An antibody Fv against a bacterial DUF6876 domain-containing protein

The surface covered by the binder, on a bacterial DUF6876 domain-containing protein, consisted mainly of a loop and a neighbouring helical stretch. The loop presented proline, leucine and phenylalanine between two arginines, while the helical part mixed hydrophobic and polar side chains. All structures were computed rather than measured, and each reported change in binding reflects how a predictive model rated that variant's interface.

The target sequence was: MCDNNQRRQEIEANLSQFCGSTTFYRHPLFRGFLYTEGVQYLAEAAEAYWLIDCILSHQINPKVKNNPDLQEFQLWQLVVSEDQTAVLTCLRDTDDPVLSQEIGYTDFCLPEISFYLCNKTLMLKSEY

The starting Fv was: VH: QVQLQQSGPRLVRPSQTLSLTCAISGDSISSSDESWNWIRQSPSRGLEWLGYTDYDDEWENDYAVSVKSRITVNPDTSRNQFTLQLNSVTPEDTALYYCARLNEYSTLDYWGQGTLVTVSS VL: QSALTQPASVSGSPGQSITISCTGTSSDIGRYYSVSWYQQHPDKAPKVLLYYWDYLASGVSSRFSGSKSGNTASLTISGLQAEDQADYHCSSAAYNQLFVFGGGTKLTVL

The two are predicted to dock like this:
């Protein structure tokens, strides 16, 4: 809590080290999905397993499930505001949002983070 | 069509092992996108998740903290079924036991018919 | 001693709306969005109504809806019908096990 700035700096320094993944983690509730070593690190270090849940929970949404392009590739972005609110957005491409979720409170320590979901595997952009 | 059929004894004495079987039709127990779960229900505790088995290149298990020291869930691929063993039972284990499939979207979509197990001397 | 707290019973008249609460902690409902609701008629296994707090399961009436705020999730049934008389259970992902359930709520339609 009092070291949120230190936690942010430590996480940012470590994220650049994830450029691929040889170990994949299966989500225990969303059984058809995997996530990478980098996503596992982020979820653990930033106490952000809820973010994996948020992203994966939207996969059954008709706007996502019924979109063929999104079955191959999804861009997910979390943007955190100074008032500790956040918006999680699913995009088909950088300029093509499909849905957004407002998050009323988060203590997530990064101002933003992006993920790719490719072939049901969630990864950091650096691991693509 | 997926169906789950339960079997096993309905009366168990304290300190013995409760054993139940869940036979699967219309699906494979070794499907990698699904897990095979045991849940029980009692008036005092409501529904309670007990544990699962699933296949991901190997068989894996996880169990609820409250029963972890006494429970085993075993797959049987040759018969396409899985079992619950709960050791050292007490009257507090009296409950209606269900098996259920957890699908790839985190939904318990198919349930067995339920087996009421009474633990009494 | 269920991990999630639900009222033991609620009642309503046909055509009314009712809401069933499900309260947990920061280790379950307050941490995760994986919240589901199940309907259970007498002598039957539970049947999923909603998952991920507000997504309708296939074949479920849009009279059922969900919401989530803080450590509390809610199920709302609008246009109450006699067939809605049943037990209702919530569940949530939880920190140190797959998920946990509420104690259940008996809905009576008067």

Residues are numbered sequentially along each chain, not by an antibody scheme. Binder residues are marked VH or VL, and all others belong to the target. Each design was built from and compared with the working design, the best so far, which initially was the starting Fv.

The first design, with lysine in place of VH Ser32 and serine in place of VL Leu98, was a poorer predicted binder. VH Ser32 had made a backbone hydrogen bond with Arg26, and VL Leu98 had rested against Pro28 and Leu29. The variant could not be placed reliably, so loss of hydrophobic cover on the loop was only a plausible explanation.

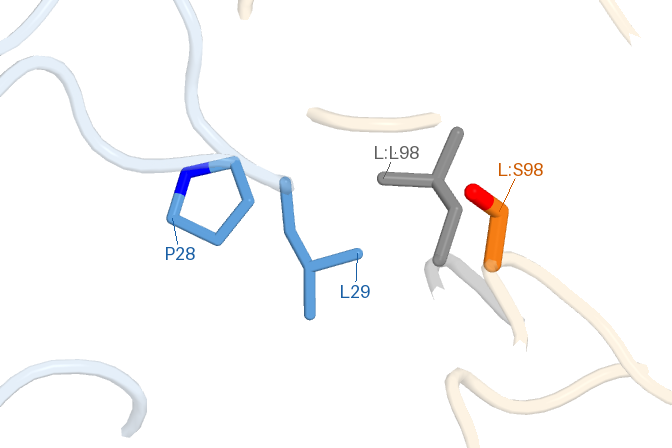
Serine in place of VL Leu98 near Pro28 and Leu29, with the old side chain gray, the new one orange and target residues blue. Dashes in these pictures mark polar contacts in a single prediction; the text follows the consensus of the predictions, so the two can differ.

Alanine in place of VH Tyr105, with phenylalanine in place of VL Tyr33, was expected to hurt. The former tyrosine had lain against Ile60, whereas the latter had only grazed Gln101. Removing the ring from Ile60 may have mattered, but the new arrangement was too uncertain to show this.

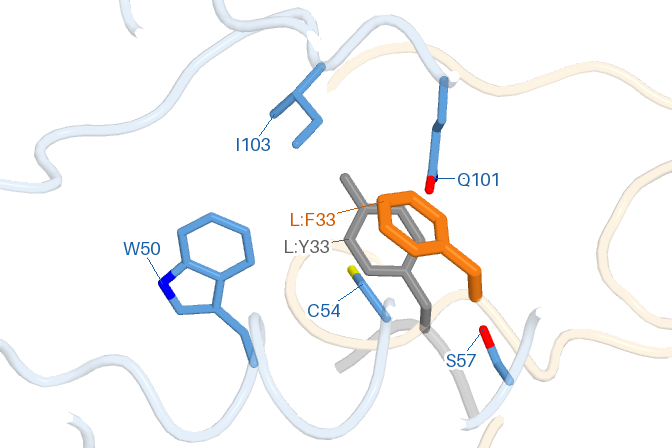
Phenylalanine in place of VL Tyr33, with target Trp50, Cys54, Ser57 and Gln101.

The third design put leucine in place of VL Tyr55 and valine in place of VL Phe99, and was expected to be a weaker binder. VL Tyr55 had contacted Ile60 and hydrogen-bonded to Asn61, while VL Phe99 had met Leu29. No dependable pose emerged, although a leucine side chain cannot supply that bond and valine has less reach than phenylalanine.

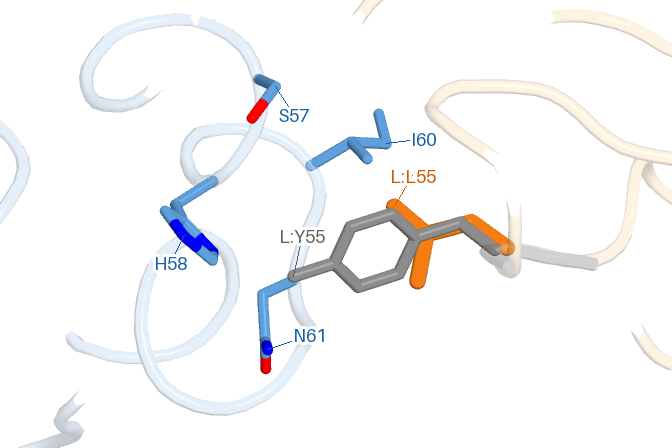
Leucine in place of VL Tyr55, laid onto the earlier pose beside target Ile60 and Asn61.

Tryptophan in place of VH Ser35 and glutamate in place of VL Tyr52 were predicted to destabilize the complex severely. The serine had lightly touched target Arg31, and the tyrosine had packed against Phe30, Ser57 and Ile60. A charge probably suited this largely nonpolar patch badly, but without a trustworthy structure the bulky tryptophan could equally have been responsible.

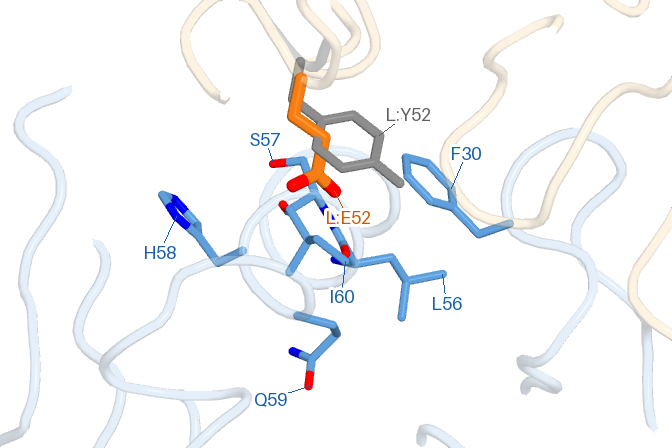
Glutamate in place of VL Tyr52, laid onto the earlier pose among target Phe30, Ser57 and Ile60.

With isoleucine in place of VH Asn103 and tyrosine in place of VH Ser106, the fifth design was a far poorer predicted binder. The asparagine had skimmed target Leu29 and Arg31, and the small serine had fitted against Leu29 and Phe30. Tyrosine may have crowded that space, though the new contacts remained unresolved.

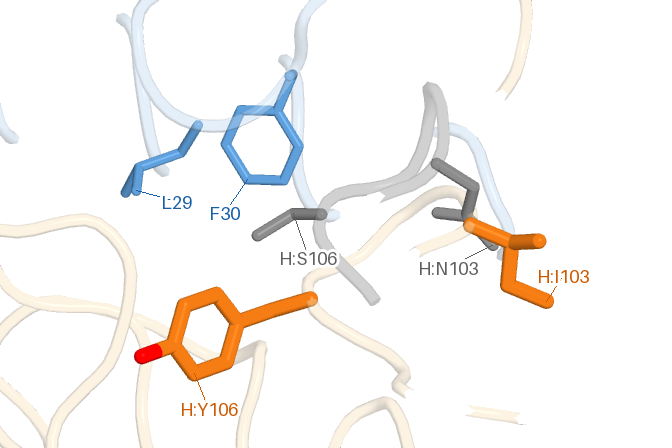
Tyrosine in place of VH Ser106 and isoleucine in place of VH Asn103, with target Leu29 and Phe30.

Alanine in place of both VH Ser106 and VL Tyr33 left predicted binding essentially unchanged. The pose shifted, and VH Ala106 only brushed Ile60 instead of packing against Leu29 and Phe30. VL Ala33 left Gln101 to lie against Ser57 with a backbone hydrogen bond, and VL Tyr52 gained hydrogen bonds to His58 and Asn61. Gains along the helical stretch apparently offset losses on the loop, and the edits were not retained.

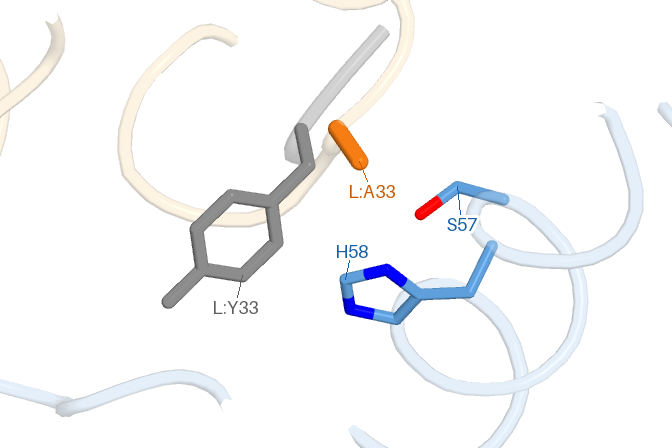
Alanine in place of VL Tyr33 near target Ser57 and His58, with the old binder laid onto the new pose.

The seventh design combined aspartate in place of VH Glu104 with proline in place of VL Leu98, which was expected to hurt. The glutamate had been marginal to target Arg31, while the leucine had covered Pro28 and Leu29. Proline might have distorted CDR-L3, but no reliable pose was available to confirm it.

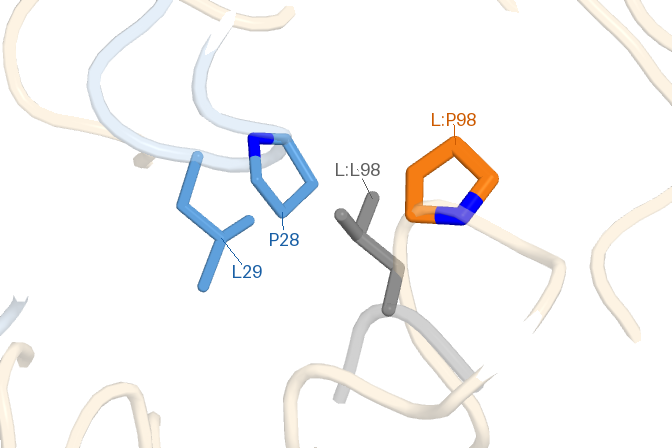
Proline in place of VL Leu98, beside target Pro28 and Leu29.

Lysine in place of VL Tyr32 and tryptophan in place of VL Tyr55 gave a poorer predicted binder. VL Tyr32 had leaned on Asp53, with which lysine could in principle pair, but the uncertain model gave no evidence of such a bridge. Tryptophan, although aromatic, may have failed to reproduce the hydrogen bond from VL Tyr55 to Asn61.

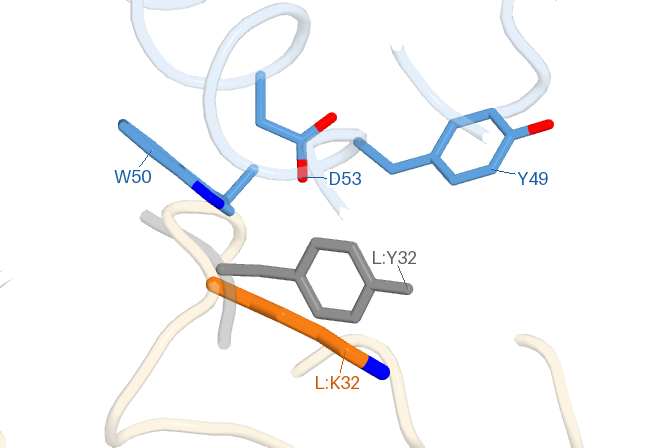
Lysine in place of VL Tyr32, laid onto the earlier pose near target Tyr49, Trp50 and Asp53.

The ninth design, carrying glutamine in place of VH Asp33 and leucine in place of VL Tyr52, was expected to be a weaker binder. The aspartate had scarcely reached target Arg31 and Gly32, whereas the tyrosine had spanned Phe30, Ser57 and Ile60. Hydrophobicity alone perhaps could not replace the ring, although the pose was doubtful and neither edit was tested separately.

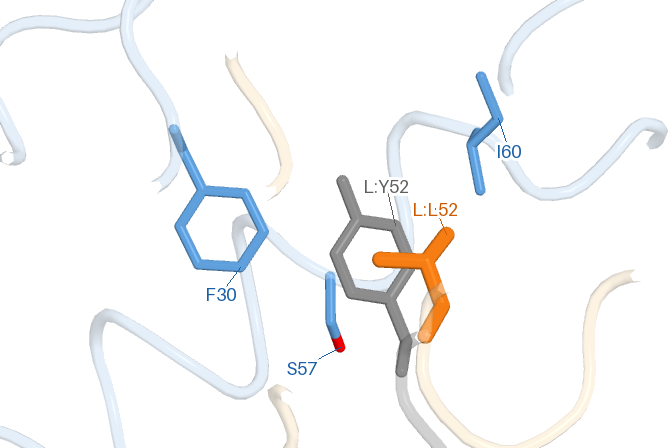
Leucine in place of VL Tyr52, laid onto the earlier pose with target Phe30, Ser57 and Ile60.

Arginine in place of VH Glu104, together with tryptophan in place of VL Leu98, was predicted to destabilize the complex. The new contacts could not be established. Judging from the old ones, the arginine may have been repelled by target Arg31, or tryptophan may have fitted Pro28 and Leu29 less well than leucine.

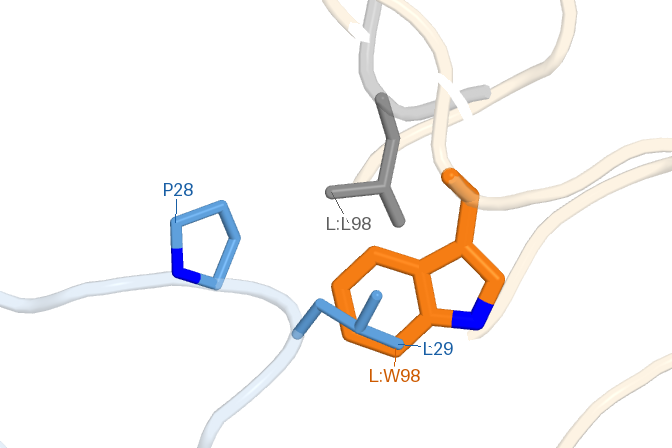
Tryptophan in place of VL Leu98, next to target Pro28 and Leu29.

Glutamine in place of VH Ser35 and aspartate in place of VH Tyr55 were expected to make little difference. In a shifted pose, the longer glutamine packed against target Arg31, which serine had only grazed, but the aspartate lost the tyrosine's backbone hydrogen bond with Arg26. VH Tyr105 also moved from Ile60 to Lys65. These exchanges seemed to cancel, and the starting Fv remained the working design.

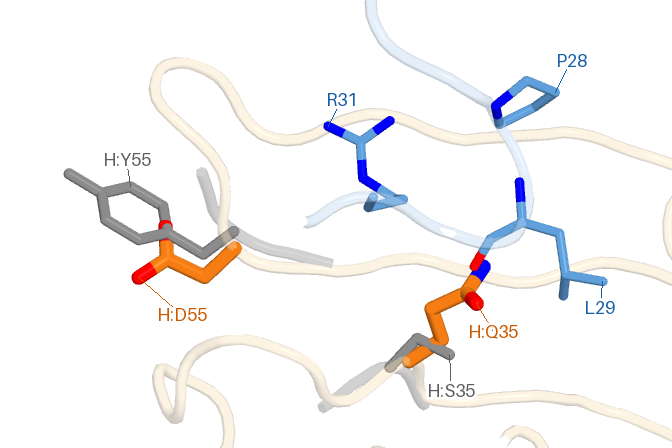
Glutamine in place of VH Ser35 and aspartate in place of VH Tyr55 near target Pro28, Leu29 and Arg31, with the old binder laid onto the new pose.

The twelfth design, with alanine in place of VH Asp54 and arginine in place of VL Tyr95, was a far better predicted binder. The aspartate had formed a salt bridge with target Arg31, which the alanine hardly touched. That arginine instead paired with VH Glu60 and made backbone hydrogen bonds with VH Ser32 and VH Tyr55, suggesting that the smaller side chain let it settle into a richer polar site. Neither residue at VL position 95 made a steady contact at this stage, but the effects of the two edits could not be separated. Both were carried into the new working design.

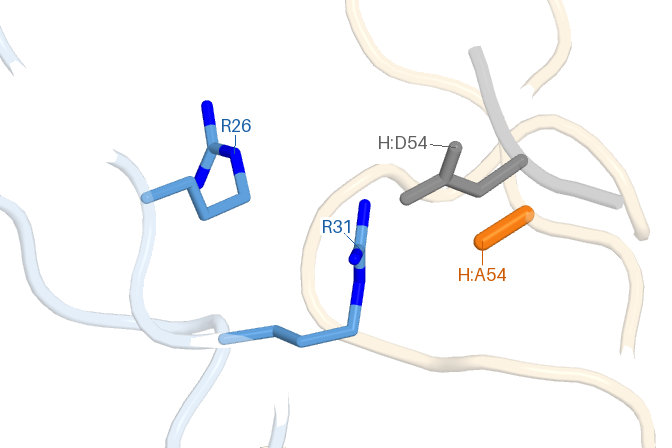
Alanine in place of VH Asp54, with target Arg26 and Arg31.

On this background, alanine in place of both VH Ser106 and VL Tyr33 was again expected neither to help nor to hurt. This time VH Ala106 preserved the packing against Leu29 and Phe30. VL Ala33 traded Cys54 for Ser57 and His58, while VL Arg31 took over the Cys54 contact. The pair appeared to be tolerated but was not kept.

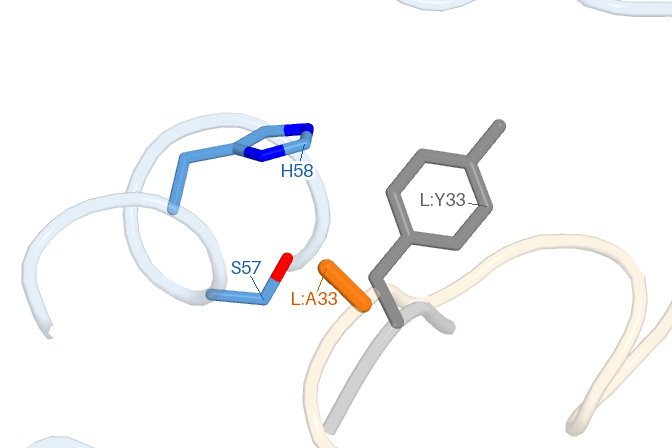
Alanine in place of VL Tyr33 beside target Ser57 and His58, with the old binder laid onto the new pose.

Isoleucine in place of both VH Glu104 and VH Ser106 produced a poorer predicted binder. The glutamate had shared a main-chain hydrogen bond with target Arg31, and the serine had sat against Leu29 and Phe30. In an altered pose, the isoleucines met Lys65 and Ile60, respectively, and VH Asp56 no longer packed against Arg26. A new salt bridge between VL Arg31 and Asp53 apparently did not make up for the contacts lost on the loop.

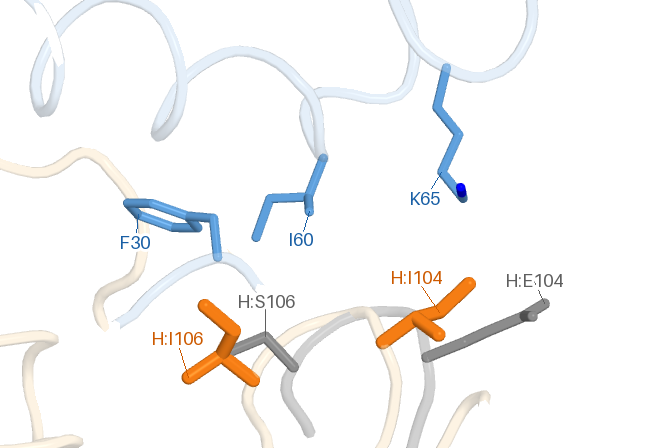
Isoleucine in place of VH Glu104 and VH Ser106 near target Phe30, Ile60 and Lys65, with the old binder laid onto the new pose.

With glutamate in place of VH Asp33 and aspartate in place of VH Tyr105, the fifteenth design was expected to be a stronger binder. VH position 33 exchanged a salt bridge with Arg26 for packing against Gly32. VH position 105 gave up contacts with target Phe33, Gln59 and Ile60 for a salt bridge with Lys65, and VL Tyr51 moved from Ile60 to Pro62. The new charge pair plausibly outweighed the lost aromatic packing, although either edit could have contributed. Both entered the working design.

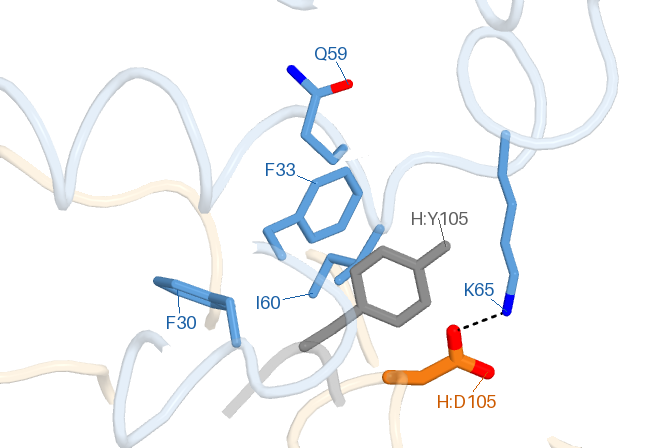
Aspartate in place of VH Tyr105, with target Phe33, Gln59, Ile60 and Lys65.

Valine in place of VH Asp105 and asparagine in place of VL Tyr52 were predicted to destabilize the complex greatly. Valine lay against Ile60 and could not maintain the salt bridge with Lys65. Asparagine still touched Ile60 and bonded to the backbone of Ser57, but lacked the tyrosine's contacts with His58 and Asn61. VL Tyr32 also lost its hydrogen bond to Asp53, so the cost probably extended along the helical stretch.

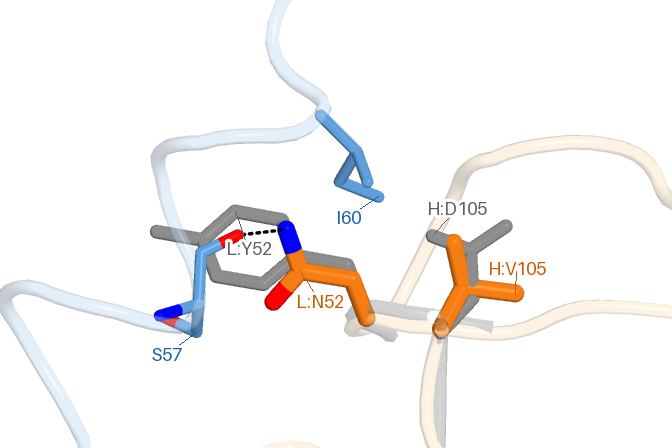
Asparagine in place of VL Tyr52 and valine in place of VH Asp105 near target Ser57 and Ile60, with the old binder laid onto the new pose.

The best design overall was therefore the fifteenth, which carried VH Glu33, VH Ala54, VH Asp105 and VL Arg95. It was a far better predicted binder than the starting Fv, and its interface was modelled with moderate confidence.

Its sequence was: VH: QVQLQQSGPRLVRPSQTLSLTCAISGDSISSSEESWNWIRQSPSRGLEWLGYTAYDDEWENDYAVSVKSRITVNPDTSRNQFTLQLNSVTPEDTALYYCARLNEDSTLDYWGQGTLVTVSS VL: QSALTQPASVSGSPGQSITISCTGTSSDIGRYYSVSWYQQHPDKAPKVLLYYWDYLASGVSSRFSGSKSGNTASLTISGLQAEDQADYHCSSAARNQLFVFGGGTKLTVL

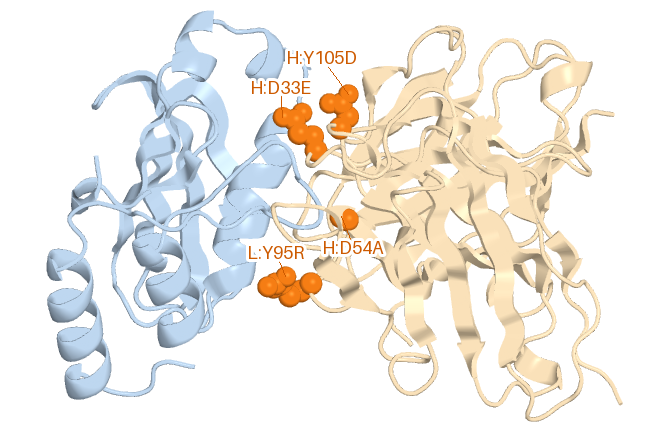
The whole final complex, with the target pale blue, the binder pale orange and side chains that differ from the start as orange spheres.

Taken together, the predictions favored acidic VH side chains facing the target's basic ones: VH Asp56 at Arg26, VH Glu60 at Arg31, and VH Glu104 and VH Asp105 at Lys65. Placement seemed to matter as much as charge, since target Arg31 gained partners in the design with a small, neutral residue at VH position 54. The accompanying VL Arg95 ultimately paired with Asp53 and lay against Tyr49.

On the hydrophobic part of the loop, the favored arrangement kept VL Leu98 and VL Phe99 against Leu29, with a small serine or alanine at VH position 106. Along the helical stretch it kept VL Tyr32, VL Tyr52 and VL Tyr55, which combined packing with hydrogen bonds to Asp53, His58 and Asn61, respectively. The predictions disfavored designs that enlarged VH Ser106 or replaced VH Glu104, VL Leu98, VL Phe99 or those tyrosines, although paired edits left each single-position preference an inference.